# Minibinder variants against a cyanobacterial TIGR03792 family protein

A methionine on a strand rich in glutamates marks this site on the target, a TIGR03792 family protein from Cyanobacteriota. A short loop and a largely acidic helical surface lie alongside it. The binder is a 68-residue helical minibinder that faces the site mainly with its second helix.

Target sequence: MTVVWASTPVNAEATRNPQPSMVIEWLKFRVEPAQRDRYLAVDDEIWTSALESYPGFLDKTTWLDPNHDDEVIFVIAWATREQWKAIPEADLEQINQRFDAALGFDYEMLESREFNVPAK

Starting binder sequence: SLQTAIERLLSFFGPVIEEKTRELQEAVARAREEGTDESLAAVSRAAARLGNRIKEMLFKLYDLLNDQ

Predicted starting complex, target first:
């Protein structure tokens, strides 16, 4: 589940040195263990498939913590934050509505974070 | 500006939260009329959907406040 912002203020120093870095969108959800495989399948079919069509999408991977069988972590790599945040909010809302309708069971958003990835 | 970013956040999420609240209210009305296990499960799903959007808004707000 991703919400995009068109309005992050431009940092003056970043504008003078326009070398945008890759960013990670990091999401954690709680899902009943018995439903986790279905959750991942529906997520891939609807969310990942839709995001792949947007400029800047690089990759999405899933992390499963062996100590928390009721959690899922998505790690989404975006080429630039500007491209990630340029996705229209209406598009994201429609994808979310399709996902929730297809899923048919409860899940809980636990965390939503982002990380800069320094260039090598 | 921070004020502008907060106004845009609220402008986006306001209608979303209103729609999810309406969906929850409709599910509750159906459950009161029907009383089936399925209609009660639909209330639970609608409540979870609303809660997820509220949490998403709060996480984004937290990020804005920490960036300033």
């Amino acid at each position: 589940m991703t919400v995009v912002w068109a309005s992050t203020p431009v940092n003056a120093e970043a504008t003078r040195n326009p070398q945008p870095s890759m960013v990670i969108e990091w999401l954690k959800f709680r899902v009943e263990p018995a439903q986790r495989d279905r959750y991942l399948a529906v997520d891939d079919e609807i969310w990942t498939s839709a995001l792949e069509s947007y400029p800047g999408f690089l990759d999405k991977t899933t992390w499963l913590d062996p100590n928390h069988d009721d959690e899922v972590i998505f790690v989404i790599a975006w080429a630039t934050r500007e491209q990630w945040k340029a996705i229209p909010e209406a598009d994201l809302e429609q994808i979310n509505q399709r996902f929730d309708a297809a899923l048919g069971f409860d899940y809980e958003m636990l965390e939503s974070r982002e990380f800069n990835v320094p260039a090598k | 500006s921070l004020q502008t970013a907060i106004e845009r956040l609220l402008s986006f999420f306001g209608p979303v939260i209103e729609e999810k609240t309406r969906e929850l209210q409709e599910a509750v009305a159906r459950a009161r009329e029907e009383g089936t296990d399925e209609s009660l499960a639909a209330v639970s799903r609608a409540a979870a959907r609303l809660g997820n959007r509220i949490k998403e808004m709060l996480f984004k707000l937290y990020d804005l406040l920490n960036d300033q």

All structures and binding outcomes here come from computation, and none has been measured.

## 1. R53H

Relative to the starting design, R53H leaves the predicted association essentially unaltered. On helix 2, R53 forms a salt bridge with target E93. Histidine instead hydrogen-bonds to that glutamate and rests against it, which may compensate, although binder V16 loses touch with it. R53 stays.

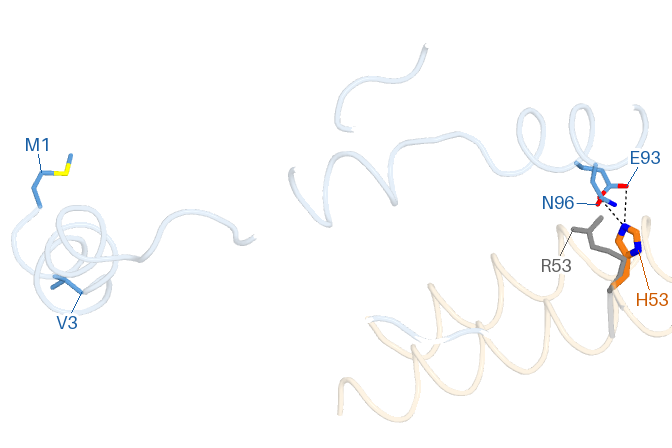
R53H near target E93 and N96, with the old side chain in gray, the new one in orange and target residues in blue. Throughout, dashed lines are the polar contacts of just the one model drawn; the text goes by what most predictions agree on, which may be fewer bonds.

## 2. L9T and F12H

Together, L9T and F12H keep predicted affinity about the same. Both sit on helix 1, where position 9 makes no lasting target contact with either side chain. Histidine preserves the packing of F12 against target E89 and adds a hydrogen bond, while binder K55 loses its bond to the target M109 backbone. Gain and loss may cancel, and neither mutation is kept.

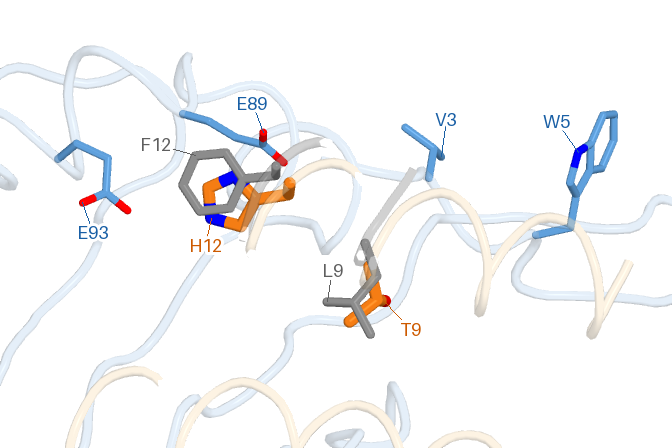
L9T and F12H, with target V3, W5, E89 and E93.

## 3. N52I

N52I seems to hurt predicted binding. From helix 2, N52 hydrogen-bonds to the backbone of target Y107 and M109 and lies against E108. Isoleucine has no polar group to make those bonds, a likely reason why the variant cannot be placed reliably on the target. N52 stays.

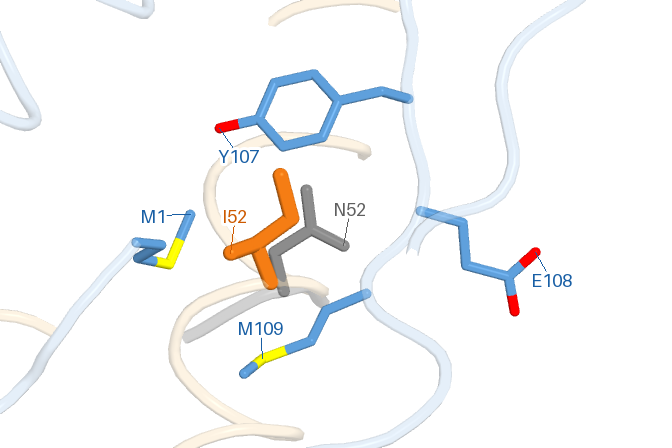
N52I laid onto the earlier design's pose, beside target Y107, E108 and M109.

## 4. S1M

Set against the best design so far, the S1M variant is indistinguishable in modelled binding. Neither serine nor methionine engages the target from the binder's N-terminal loop, so the added hydrophobic surface apparently goes unused. The mutation is dropped.

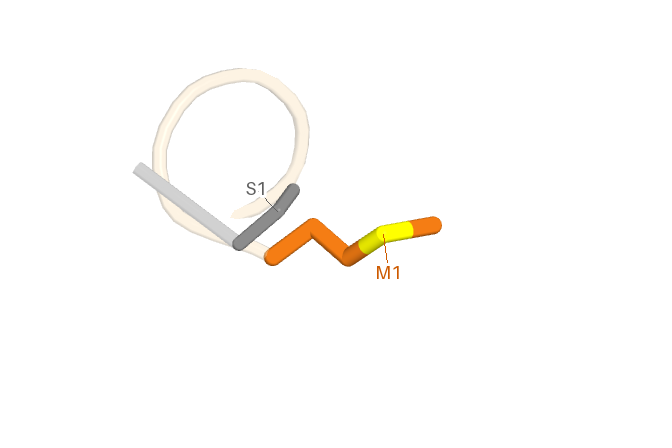
S1M, with no target residue close enough to draw.

## 5. L64H

L64H leaves computed binding flat and is not kept. Neither side chain at this helix 2 position holds a target contact, yet the pose shifts. Binder F12 moves from target E89 to L92 and N96, binder V16 leaves target E93, and target D106 trades a hydrogen bond from binder S44 for packing with R49. The contacts do not explain the shift.

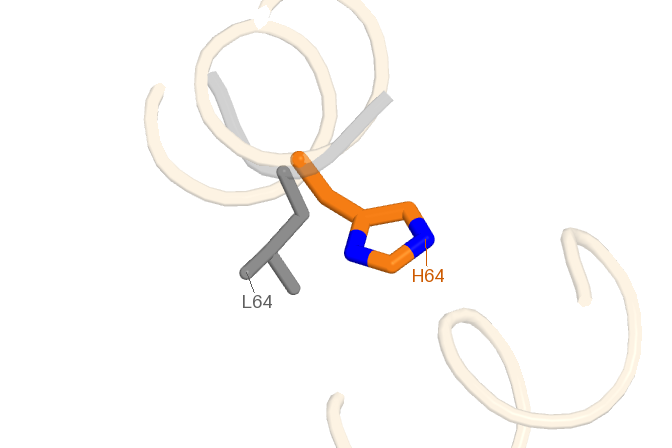
L64H, with the old binder laid onto the new pose and no target residue near enough to draw.

## 6. F13Y and R45E

With F13Y and R45E, the binder is predicted to rank alongside the best design so far. Position 13 on helix 1 has no steady partner before or after. On helix 2, R45 lies against target G104 and F105 and makes a backbone hydrogen bond with D106. Glutamate keeps none of this, perhaps because the aspartate repels it.

The pose shifts, and binder F12, V16 and S44 lose their earlier contacts. In possible compensation, binder R8 meets target A90 and forms a salt bridge with E93, while binder F12 settles on target Q97. Neither mutation is retained.

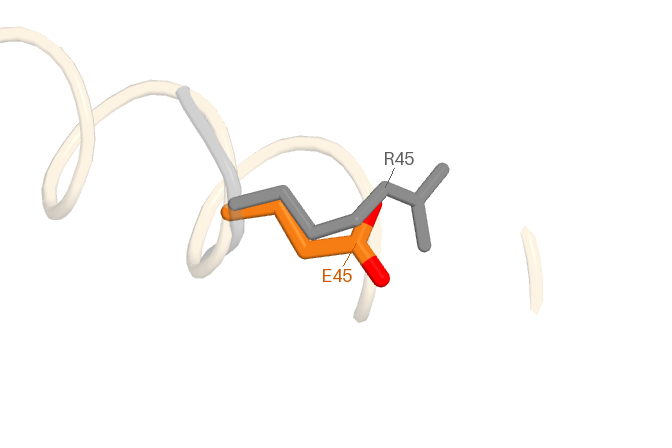
R45E, with the old binder laid onto the new pose and no target residue within drawing range.

## 7. Y62R

Relative to the best design so far, Y62R strengthens the predicted association. Late in helix 2, Y62 makes no stable target contact. Arginine forms a salt bridge with target E111 and a hydrogen bond to the S112 backbone, and binder D63 no longer sits near the like charge of target E114. These changes plausibly outweigh the arginine's closeness to target R113. Y62R is carried forward.

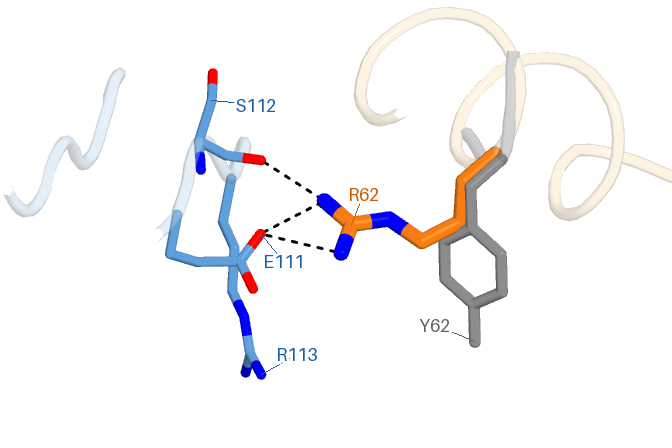
Y62R beside target E111, S112 and R113.

## 8. N52Y and R53F

N52Y and R53F together lower predicted affinity sharply, and the variant has no dependable pose. Tyrosine is probably too large to reproduce the bonds from N52 to the backbone of target Y107 and M109, and phenylalanine cannot form the salt bridge from R53 to target E93. Their shares of the loss cannot be separated, and both are discarded.

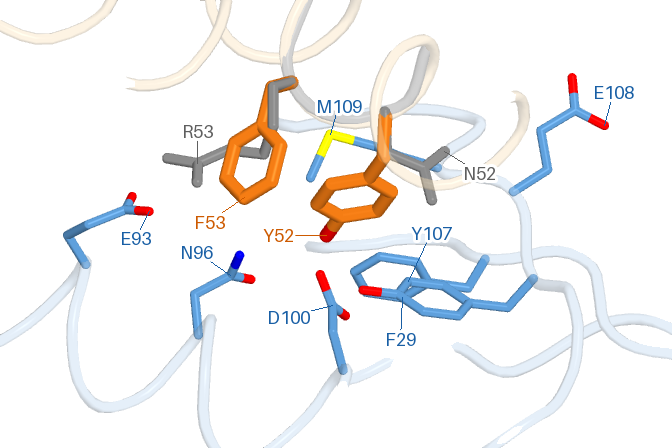
N52Y and R53F laid onto the earlier design's pose, near target E93, N96, Y107 and M109.

## 9. R53H and K55Y

The pairing of R53H and K55Y seems to hurt modelled binding severely. No reliable pose remains, whereas binder R53 previously pairs with target E93, and binder K55 with target E108 and the M109 backbone. R53H alone is tolerated in the starting design, so suspicion falls on the bulky tyrosine, or on removing two positive charges at once beside an acidic surface. Neither is kept.

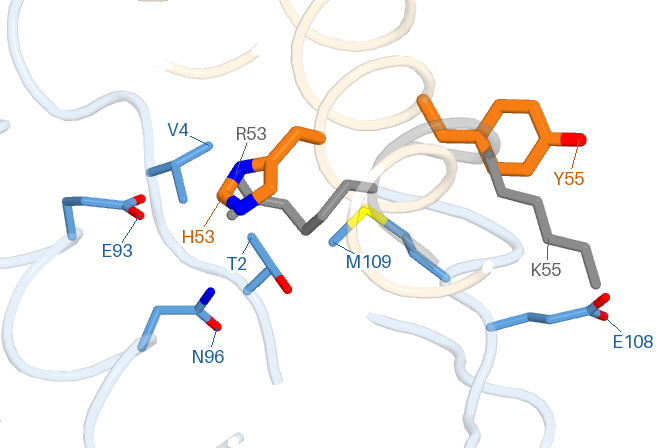
R53H and K55Y, with target E93, N96, E108 and M109.

## 10. N52E

Compared with the best design so far, the N52E variant is far inferior in predicted binding and finds no convincing placement. Asparagine's amide can both donate and accept hydrogen bonds along the target backbone. Glutamate is longer, only accepts, and would bring a negative charge near target E108, any of which could spoil the fit. N52 stays.

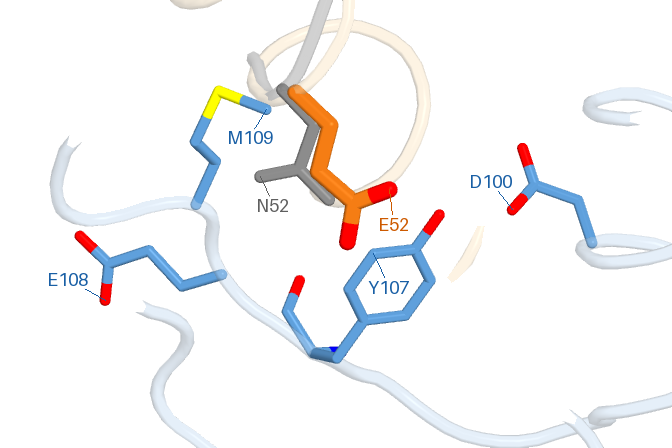
N52E laid onto the earlier design's pose, near target D100, Y107, E108 and M109.

## 11. E19N and R62H

E19N with R62H sends computed binding far down and leaves the pose uncertain. E19 on helix 1 has no steady target partner, whereas R62 reaches target E111 and S112. The shorter, mostly neutral histidine is the more obvious suspect, but the starting design manages without those contacts, so they do not fully explain the drop. Both mutations are set aside.

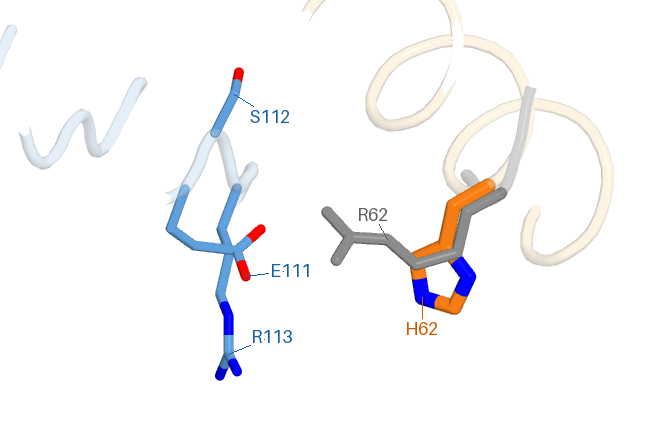
R62H laid onto the earlier design's pose, beside target E111, S112 and R113.

## 12. N52H and K55R

With N52H and K55R, the binder is expected to rank far below the best design so far. Its placement becomes unreliable, and both original residues had bonded to the target M109 backbone. Arginine preserves the charge at 55, so the ring at 52 is the likelier cause, in line with the other replacements there, though this pair does not isolate it. Neither is adopted.

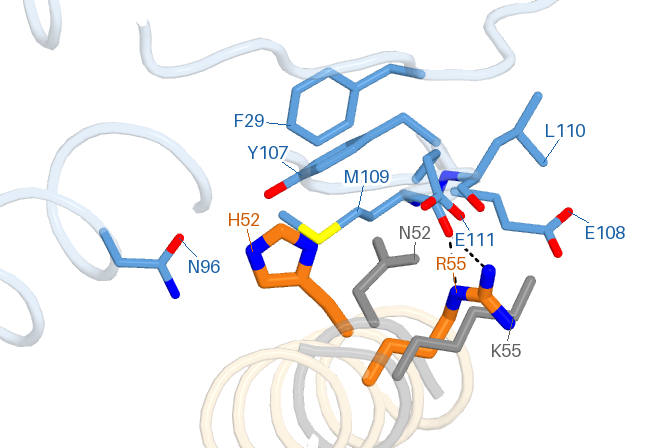
N52H and K55R, with target Y107, E108, M109, L110 and E111.

## 13. R49Q

R49Q strengthens the modelled association relative to the best design so far. On helix 2, R49 rests against target D100 and hydrogen-bonds to its backbone. The shorter, neutral glutamine keeps only the packing, so the contacts do not account for the gain. R49Q is carried forward with Y62R.

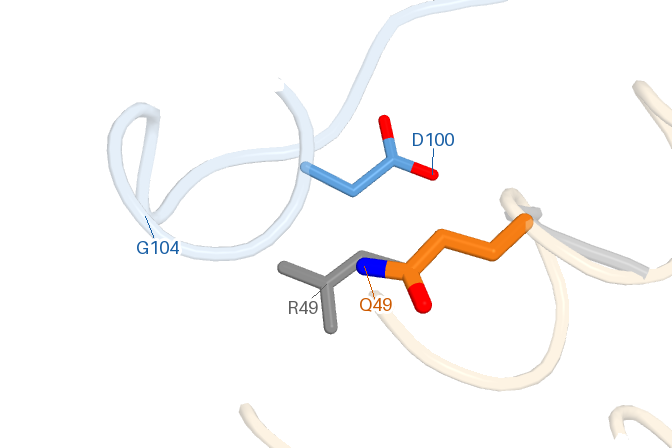
R49Q beside target D100 and G104.

## 14. S44R and R45I

Together, S44R and R45I raise predicted affinity. On helix 2, the hydrogen bond from S44 to target D106 gives way to a salt bridge and packing from arginine. I45 lies against target F105 and D106, giving up the old arginine's contact with target G104 and its backbone hydrogen bond. The pair may suit this loop by placing charge beside the aspartate and a hydrophobic group beside the phenylalanine. Both are kept.

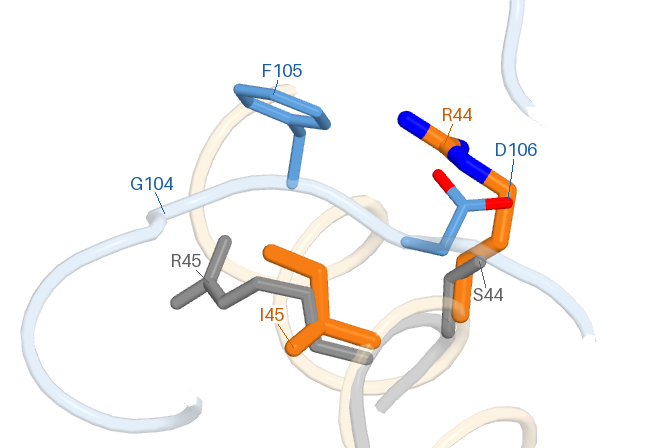
S44R and R45I, with target G104, F105 and D106.

## 15. K55T and E56S

K55T with E56S seems to help predicted binding. On helix 2, threonine gives up lysine's salt bridge with target E108 and its bond to the M109 backbone, and nestles against that methionine instead. Binder E56 packs against the same methionine, while serine only grazes it.

Elsewhere, binder F12 gains packing with target A90, and binder R53 with target E93 and N96. Binder K60 and R62 escape the like charges of target K85 and R113, though R62 loses its salt bridge with target E111. Removing a glutamate near an acidic surface may contribute, but neither mutation can be credited alone. Both are carried forward.

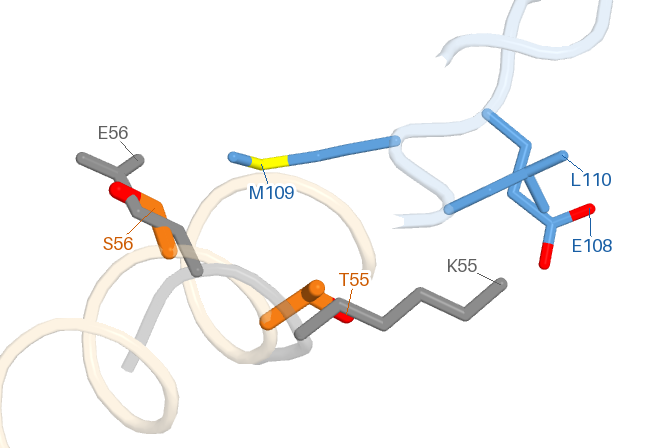
K55T and E56S beside target E108, M109 and L110.

## 16. F12N and R53N

Set against the best design so far, the variant with F12N and R53N is inferior in computed binding. Binder F12 covers target E89, A90 and E93, whereas asparagine reaches only E89. Binder R53 forms salt bridges with target E93 and D100, whereas asparagine merely brushes N96. Binder K60 also loses its packing against target E89. The two shorter side chains probably leave the target's helical surface poorly covered, and neither is kept.

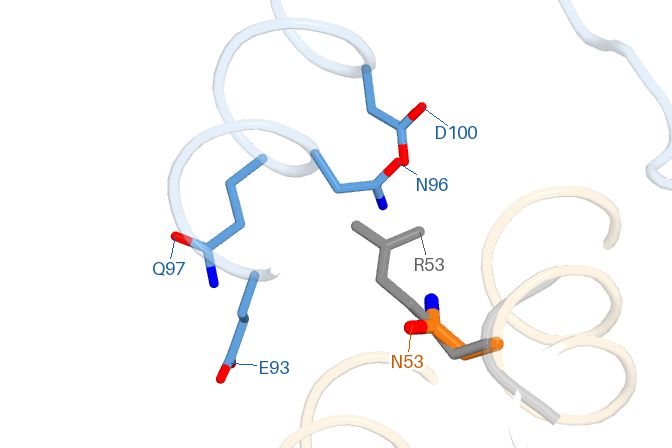
R53N, with target E93, N96, Q97 and D100.

## 17. K60E

K60E brings predicted binding down. From helix 2, K60 lies against target E89 and forms a salt bridge with it. Glutamate puts a negative charge beside that same carboxylate, most likely turning attraction into repulsion. K60 stays.

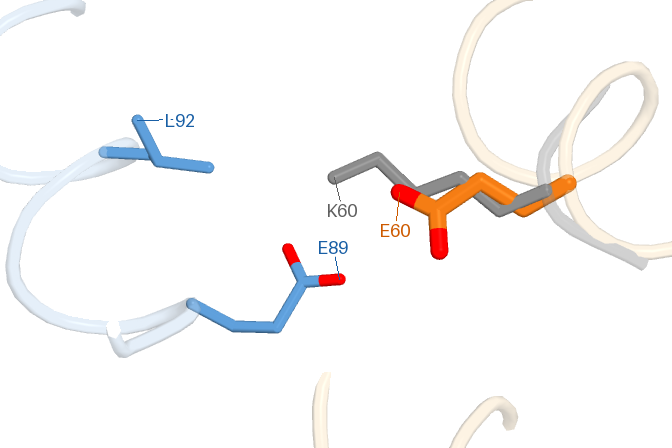
K60E beside target E89 and L92.

## What this target wants from a binder

The best design overall is variant 15, which carries S44R, R45I, R49Q, K55T, E56S and Y62R. It is predicted to bind far better than the starting design, and its interface is modelled with confidence.

Final binder sequence: SLQTAIERLLSFFGPVIEEKTRELQEAVARAREEGTDESLAAVRIAAAQLGNRITSMLFKLRDLLNDQ

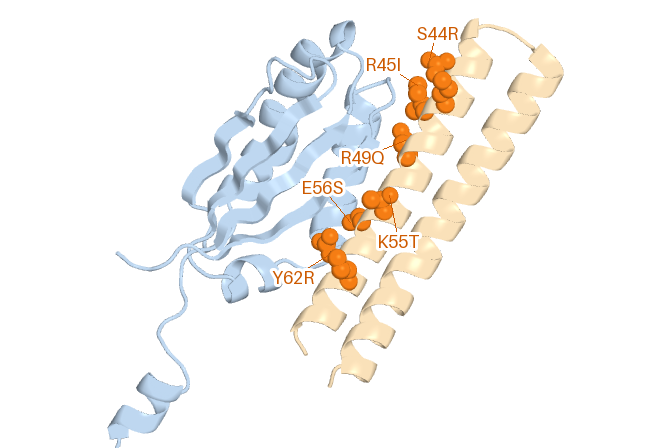
The final complex, with the target in pale blue, the binder in pale orange and side chains that differ from the start as orange spheres.

The predictions most clearly favor asparagine at binder position 52, bonded to the backbone of target Y107 and M109. Along the same target strand, binder T55 and the unvaried F59 supply packing around the methionine, and arginine at 62 reaches the target S112 backbone.

Against the acidic helical surface, they favor a ring at binder position 12, a positive charge at 60, and a side chain at 53 that can bond to target E93, such as arginine. More positive charge is not always preferred, since glutamine outranks arginine at 49. Beside the target loop, binder R44 and I45 are favored as a pair, although only I45 keeps its contacts in the final model.

The predictions argue against replacing binder N52, putting an acid at 60, or shortening 12 and 53 together, and against the combinations R53H with K55Y and E19N with R62H.